Scientist: The target is the bacterial ribonuclease VapC: MSYFDSAYIAKFYVDEPDSEAVRRLAERLARVHCCALGRIEVAGVFHRKWREGAFSEREFHEVLAQFTDDCTAGLWTWLSVTDRLIANAAESLRTLSKRITIRSSDALHLACAREHGLRRVYTNDRRMLRAAPAFGIEAMGI

The starting binder is this nanobody: EVQLVESGGGVVQPGGSLRLSCVASRIPDGLRLVAWYRQTPGNQRDWLATISVEDETNYADSVKGRFTVSRDNAKNTVYLQMNSLRPEDTALYYCRDARHGYWGQGTLVTVSS

Predicted complex (target, then binder):
Amino acid sequence: MSYFDSAYIAKFYVDEPDSEAVRRLAERLARVHCCALGRIEVAGVFHRKWREGAFSEREFHEVLAQFTDDCTAGLWTWLSVTDRLIANAAESLRTLSKRITIRSSDALHLACAREHGLRRVYTNDRRMLRAAPAFGIEAMGI
Amino acid sequence: EVQLVESGGGVVQPGGSLRLSCVASRIPDGLRLVAWYRQTPGNQRDWLATISVEDETNYADSVKGRFTVSRDNAKNTVYLQMNSLRPEDTALYYCRDARHGYWGQGTLVTVSS
Repeated sequence: MSYFDSAYIAKFYVDEPDSEAVRRLAERLARVHCCALGRIEVAGVFHRKWREGAFSEREFHEVLAQFTDDCTAGLWTWLSVTDRLIANAAESLRTLSKRITIRSSDALHLACAREHGLRRVYTNDRRMLRAAPAFGIEAMGI
Repeated sequence: EVQLVESGGGVVQPGGSLRLSCVASRIPDGLRLVAWYRQTPGNQRDWLATISVEDETNYADSVKGRFTVSRDNAKNTVYLQMNSLRPEDTALYYCRDARHGYWGQGTLVTVSS
């Protein structure tokens, strides 16, 4: 059982240099988890690509529709954002070394994986990779 | 053109069994990450089971212990073995290739006395 950050889920749908490797990874995993915040973050990636000209209007709407169908169909396992999770993420930031830079959303993802016993997180974000041990998480990229 | 074809549906009495098949043609690299779904009229499709290219499986709680997903790569086919069927399992059953987002046309399962 594995956890993808939202950027890895987005790579399933978009063409970036490492997307094929991410798709093949996802194909080996029967169940992929992500914090529910990630649904908005993935949609945000698609919107940004449209605004930047990487997607046509048609492509943006098609990819968003496909992602929406996948979410409704349960292809991805979305883990709830609860008051408890938010509090646990904030406590983790309180004790995190001042030398480690991390965004609040990254802390939420790592705390979410920890809360559900998902010790492995796939990400290429160097800040998440560096912070993950403080959350008891083995983070890795491909 | 790409086709996913489900088969094996039919009418069965409560407690009975059916095996559904999902056969692919013209899908690049064949079937890889495959999931089974079902749908009743007026409702969204419900995820049931997933099988990975390495035969790792995952099941919805509603079917765990009763349904088994498996694959035969030589035949480019994925199966759903459904045991201990109940009237609430009556639905149109779909397979889906997650990589490409293709859906089959569905096969109807009716569980009634």

How does it sit on the target?

Colleague: It has no reliable placement. All structures and outcomes here are computed, reflecting a model's assessment of the interface rather than measurements. Numbering runs sequentially along each chain, without an antibody scheme. Each mutant is made from, and compared with, the incumbent, the best design so far.

Scientist: What does S52M, in the binder's CDR2, do?

Colleague: It is predicted to be harmful. Neither the serine nor the methionine version docks convincingly, so contacts cannot explain the difference. The starting design remains the incumbent.

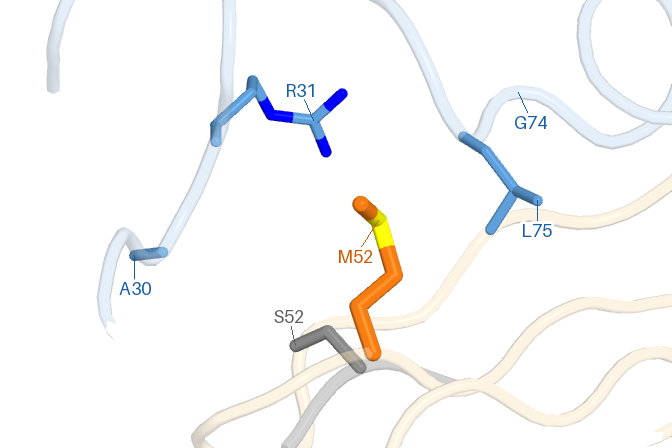
S52M near target A30, R31, G74 and L75, with the old binder overlaid on the new pose, the old side chain gray, the new orange and target residues blue. Here and below, any dashes link polar atoms that lie close in one sampled model; the text follows the consensus of the predictions, so the two can differ.

Scientist: And L33K, in CDR1?

Colleague: Predicted binding is far stronger, and this mutant becomes the incumbent. The previously unplaced binder now has a defined pose. Its K33 hydrogen-bonds to the backbone of target A26 and L29 and rests against E27 and A30. A target helix gives way to a loop here, and lysine's positive tip probably suits the carbonyl oxygens exposed at the helix end. Leucine's side chain cannot donate such bonds.

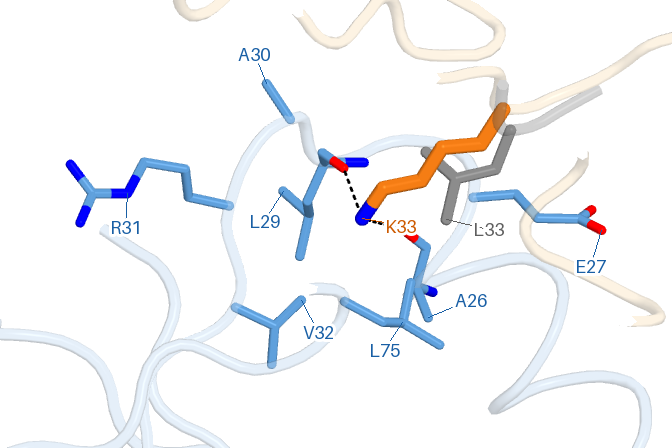
L33K beside target A26, E27, L29 and A30.

Scientist: What about R99L, in CDR3?

Colleague: Predicted affinity falls sharply. Binder R99 forms salt bridges with target E20 and E27 and lies against R23, although the like charge of R24 is close. With leucine, the pose becomes uncertain. Pairing with the glutamates apparently outweighs any repulsion.

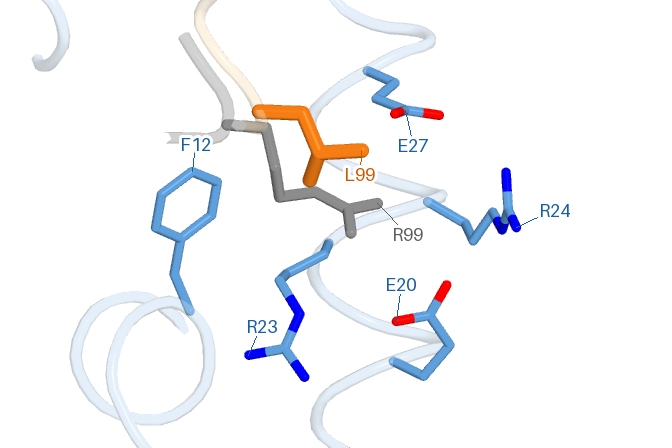
R99L with target E20, R23, R24 and E27.

Scientist: How does E56Y fare in CDR2?

Colleague: The modelled interface deteriorates badly. Binder E56 touches target A30 and hydrogen-bonds to its backbone, whereas the tyrosine mutant has no dependable placement. A bulky ring may be unable to reproduce glutamate's bonding geometry against this loop.

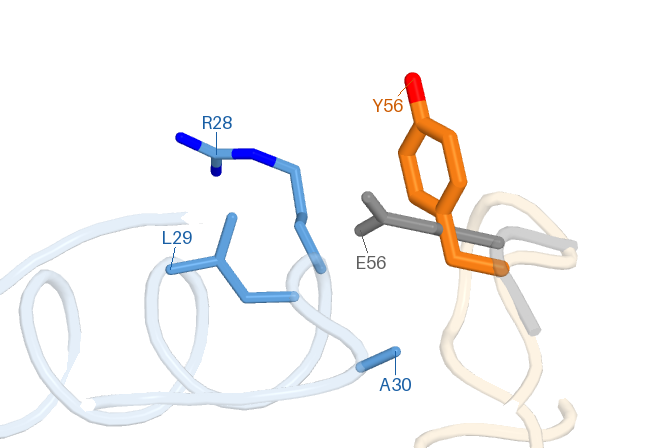
E56Y near target R28, L29 and A30.

Scientist: What happens with G101I, in CDR3?

Colleague: It is predicted to be very harmful. Binder G101 only grazes target Q66, D69 and D70, yet isoleucine leaves the docking unresolved. There may be no room for a branched side chain, or the loop may need glycine's backbone flexibility.

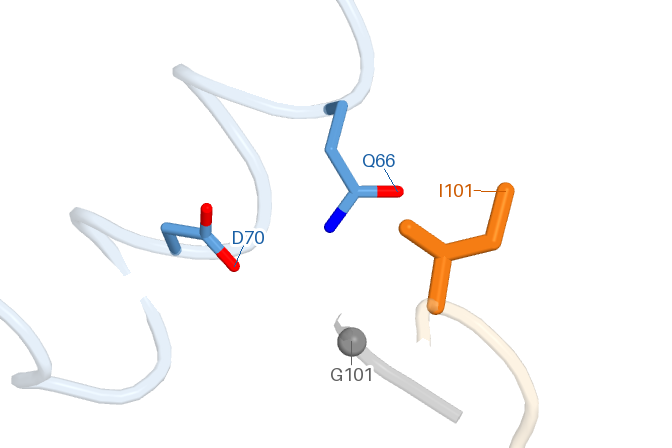
G101I overlaid on the earlier pose, beside target Q66 and D70.

Scientist: And V53S, in CDR2?

Colleague: Predicted affinity rises, so V53S joins L33K in the incumbent. Binder V53 sits against target E27, and their backbones share a hydrogen bond. Serine keeps both interactions and adds side-chain hydrogen bonds to the backbone of target E27 and R28. Its hydroxyl probably makes better use of this polar helix end than valine's hydrocarbon can.

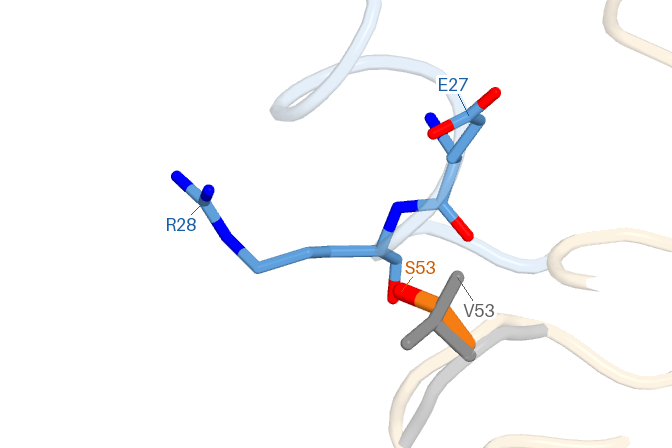
V53S with target E27 and R28.

Scientist: What about E54D, next door?

Colleague: It is predicted to be harmless, but brings no gain and is not kept. Binder E54 leans on target R28 and forms a salt bridge with it. The shorter aspartate stays in contact but loses the bridge, suggesting that this charge pair contributes little.

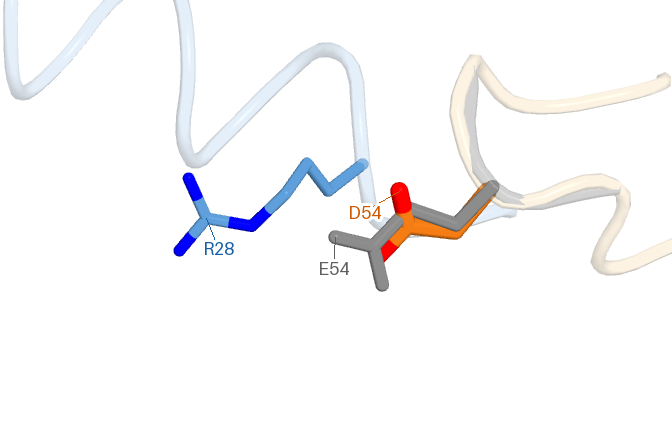
E54D beside target R28.

Scientist: How does G101L do in CDR3?

Colleague: Predicted binding is much weaker. Glycine's faint contact with target Q66 and D70 gives way to an uncertain pose. Leucine branches farther from the backbone than isoleucine, so the trouble seems broader than one side-chain shape.

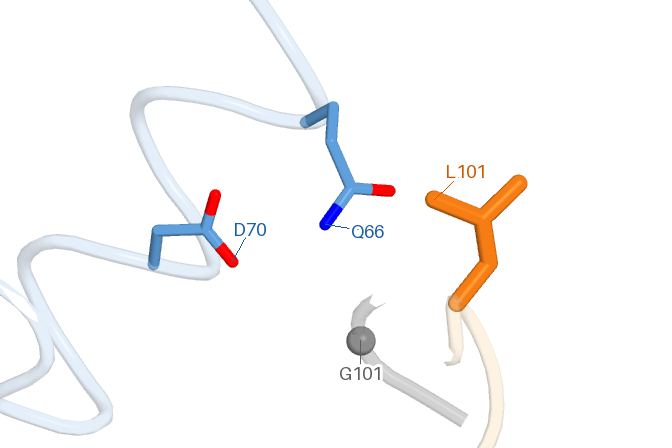
G101L overlaid on the earlier pose, near target Q66 and D70.

Scientist: And N58I, in CDR2?

Colleague: The modelled interface improves, and the incumbent now carries N58I with L33K and V53S. Binder N58 rests on target R31, while isoleucine lies against both A30 and R31. Alanine's methyl and arginine's hydrocarbon stem offer nonpolar surface, which plausibly suits a hydrophobic neighbor.

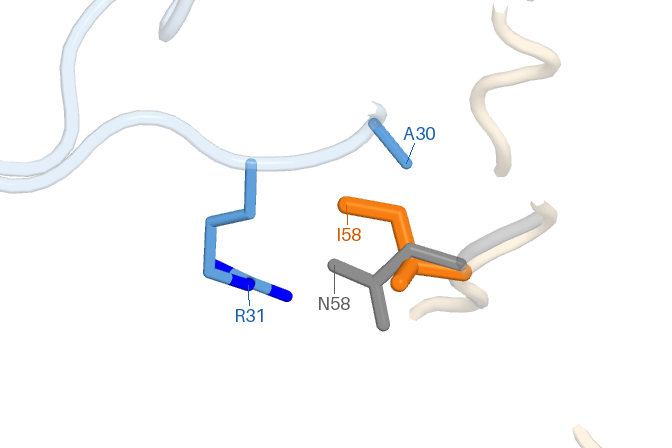
N58I with target A30 and R31.

Scientist: What does D29N do in CDR1?

Colleague: Predicted affinity holds about level, and the incumbent stays. Binder D29 makes a salt bridge with target R24 but also sits near the negative E20. Neutral asparagine only brushes R24. The lost attraction and the relieved repulsion may roughly cancel.

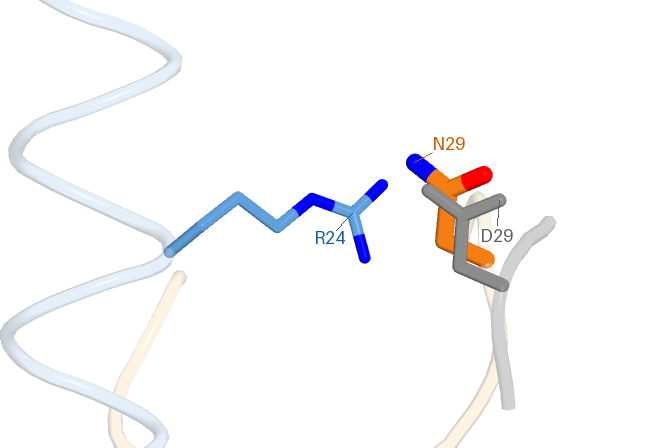
D29N near target R24.

Scientist: What about K33Y, in the same loop?

Colleague: Predicted affinity falls steeply. Binder K33 bonds to the backbone of target A26 and L29 and nestles against E27, A30 and L75. With tyrosine, no trustworthy pose emerges. Its hydroxyl can donate a hydrogen bond, but a rigid, uncharged ring is probably a poor substitute for lysine's flexible, positive arm.

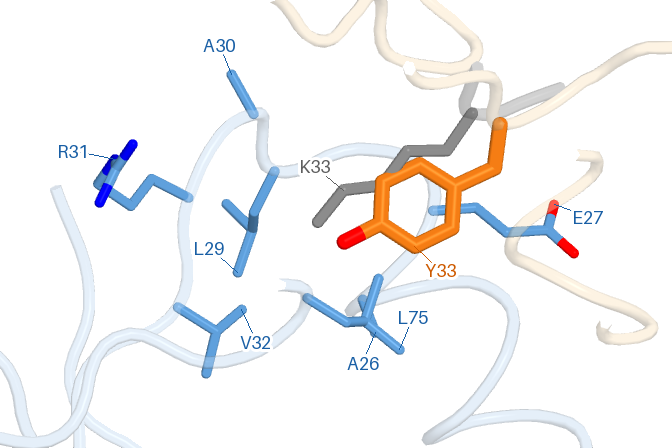
K33Y among target A26, E27, L29, A30 and L75.

Scientist: And G101K, in CDR3?

Colleague: This mutation is predicted to be harmful, though less so than isoleucine or leucine there. Where glycine skims target Q66 and D70, lysine settles against Q66, and binder R96 loses its packing against target D70. All these replacements fit the idea that a large side chain at 101 disturbs how CDR3 sits.

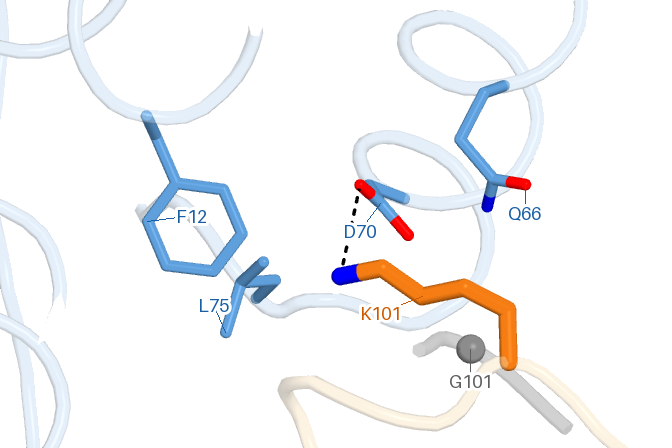
G101K with target F12, Q66, D70 and L75.

Scientist: How does R99K fare in that loop?

Colleague: The modelled interface deteriorates greatly. Binder R99 forms salt bridges with target E20 and E27. Lysine keeps the E20 bridge and still touches E27, but loses the E27 bridge and the packing on R23, while remaining near the positive R24. A new salt bridge from binder R96 to target D69 does not compensate. Charge alone seems insufficient, perhaps because arginine's broad guanidinium group is needed to span both glutamates.

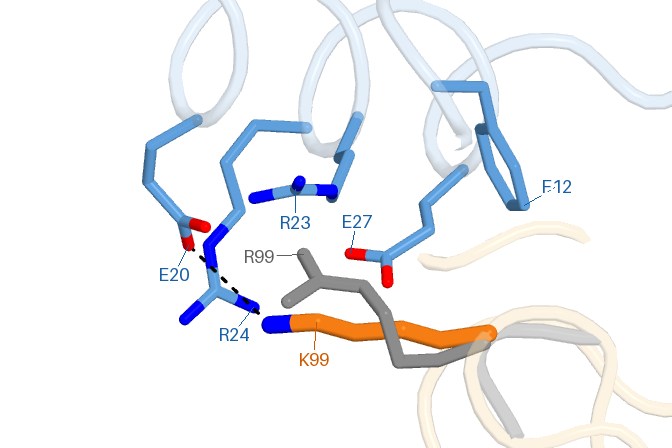
R99K beside target E20, R23, R24 and E27.

Scientist: What happens with S52F, in CDR2?

Colleague: Predicted binding is far weaker. In the incumbent, binder S52 hydrogen-bonds to the backbone of target R28 and fits against R28, L29 and A30. The phenylalanine mutant cannot be placed reliably. Like methionine earlier, it adds bulk and removes the hydroxyl, so this position probably favors a small polar residue.

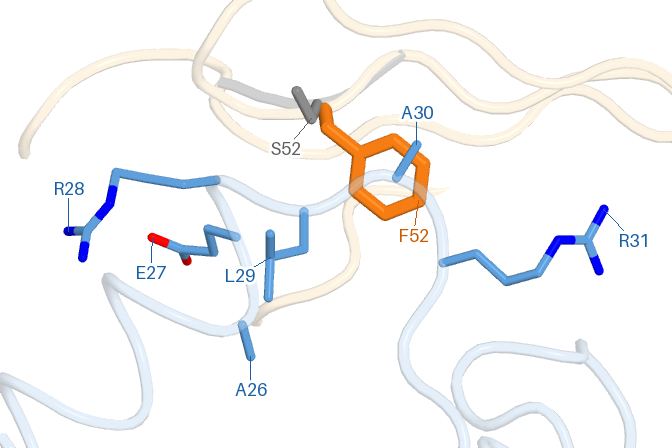
S52F overlaid on the earlier pose, near target R28, L29 and A30.

Scientist: And S53G, beside it?

Colleague: Predicted affinity falls. Glycine preserves the bond between the binder's backbone and that of target E27, but loses serine's side-chain hydrogen bond and packing there. Valine also lacks the hydroxyl and also trails serine, suggesting that serine offers more than small size.

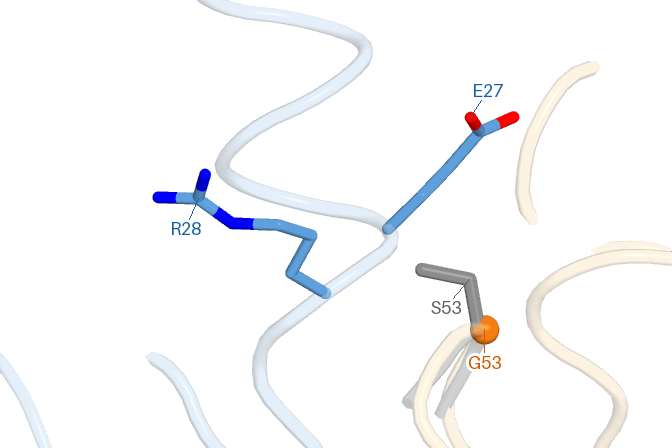
S53G with target E27 and R28.

Scientist: What about D29S, in CDR1?

Colleague: Predicted binding is essentially unchanged, so the incumbent keeps D29. Serine scarcely reaches target R24, giving up that salt bridge along with the like charge near E20. Elsewhere, binder R96 gains a salt bridge and binder W103 a hydrogen bond, both with target D69, for no net benefit. Together with D29N, this suggests a tolerant position.

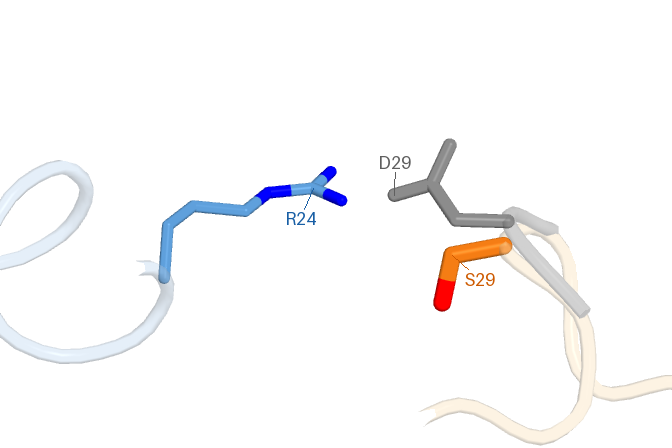
D29S beside target R24.

Scientist: How does R96Y do in CDR3?

Colleague: It is predicted to be severely harmful. Binder R96 lies against target D70 and A73, forming a salt bridge with D70. Tyrosine keeps the A73 contact and hydrogen-bonds to D70, but that neutral bond apparently cannot replace the charge pair.

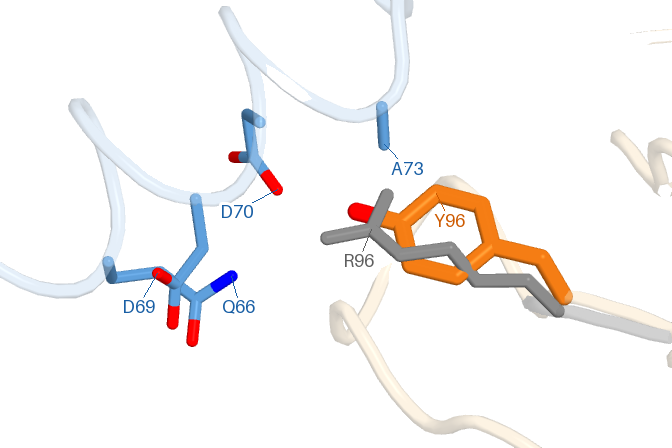
R96Y with target Q66, D69, D70 and A73.

Scientist: And K33I, in CDR1?

Colleague: The modelled interface deteriorates sharply. Isoleucine cannot make lysine's hydrogen bonds to the backbone of target A26 and L29, and the pose becomes doubtful. Leucine, tyrosine and isoleucine all leave the binder unplaced, suggesting that hydrophobic bulk is not enough here.

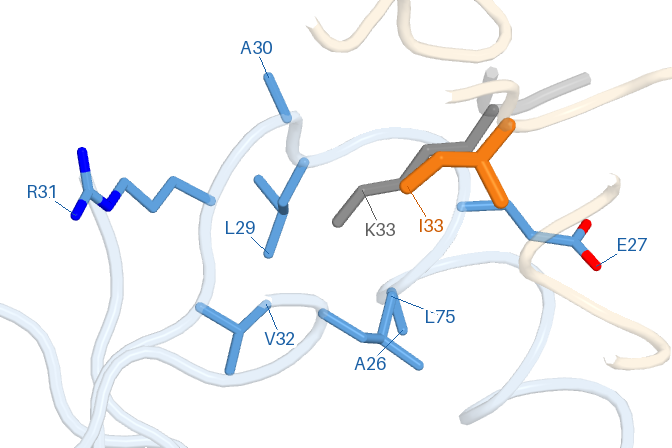
K33I among target A26, E27, L29, A30 and L75.

Scientist: Which design comes out best overall?

Colleague: The one carrying L33K, V53S and N58I, with a confidently modelled interface and far stronger predicted binding than the start: EVQLVESGGGVVQPGGSLRLSCVASRIPDGLRKVAWYRQTPGNQRDWLATISSEDETIYADSVKGRFTVSRDNAKNTVYLQMNSLRPEDTALYYCRDARHGYWGQGTLVTVSS

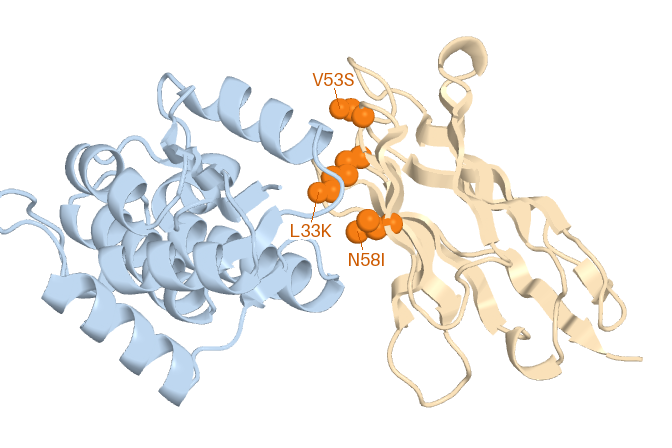
The whole final complex, with the target pale blue, the binder pale orange and the side chains from L33K, V53S and N58I as orange spheres.

Scientist: So what does this target want from a binder?

Colleague: The predictions favor hydrogen bonds to the target's backbone from A26 to A30, where a helix turns into a loop. The binder supplies them through lysine at 33, small serines at 52 and 53, and glutamate at 56. Beside these, hydrophobic isoleucine at 58 suits target A30 and R31.

They also favor arginines facing the target's acids: binder R99 for target E20 and E27, and binder R96 for target D70. Not every salt bridge seems to matter, since those from binder D29 and E54 to target arginines can go with little predicted change. Binder R32 pairs with target E27, and framework Y37 bonds to the backbone of target A73, but no mutant tests their importance.

On the binder, the predictions argue against hydrophobic or aromatic replacements at 33, bulk at 52 or 101, losing the hydroxyl at 53, tyrosine at 56 or 96, and giving up arginine at 99, even for lysine.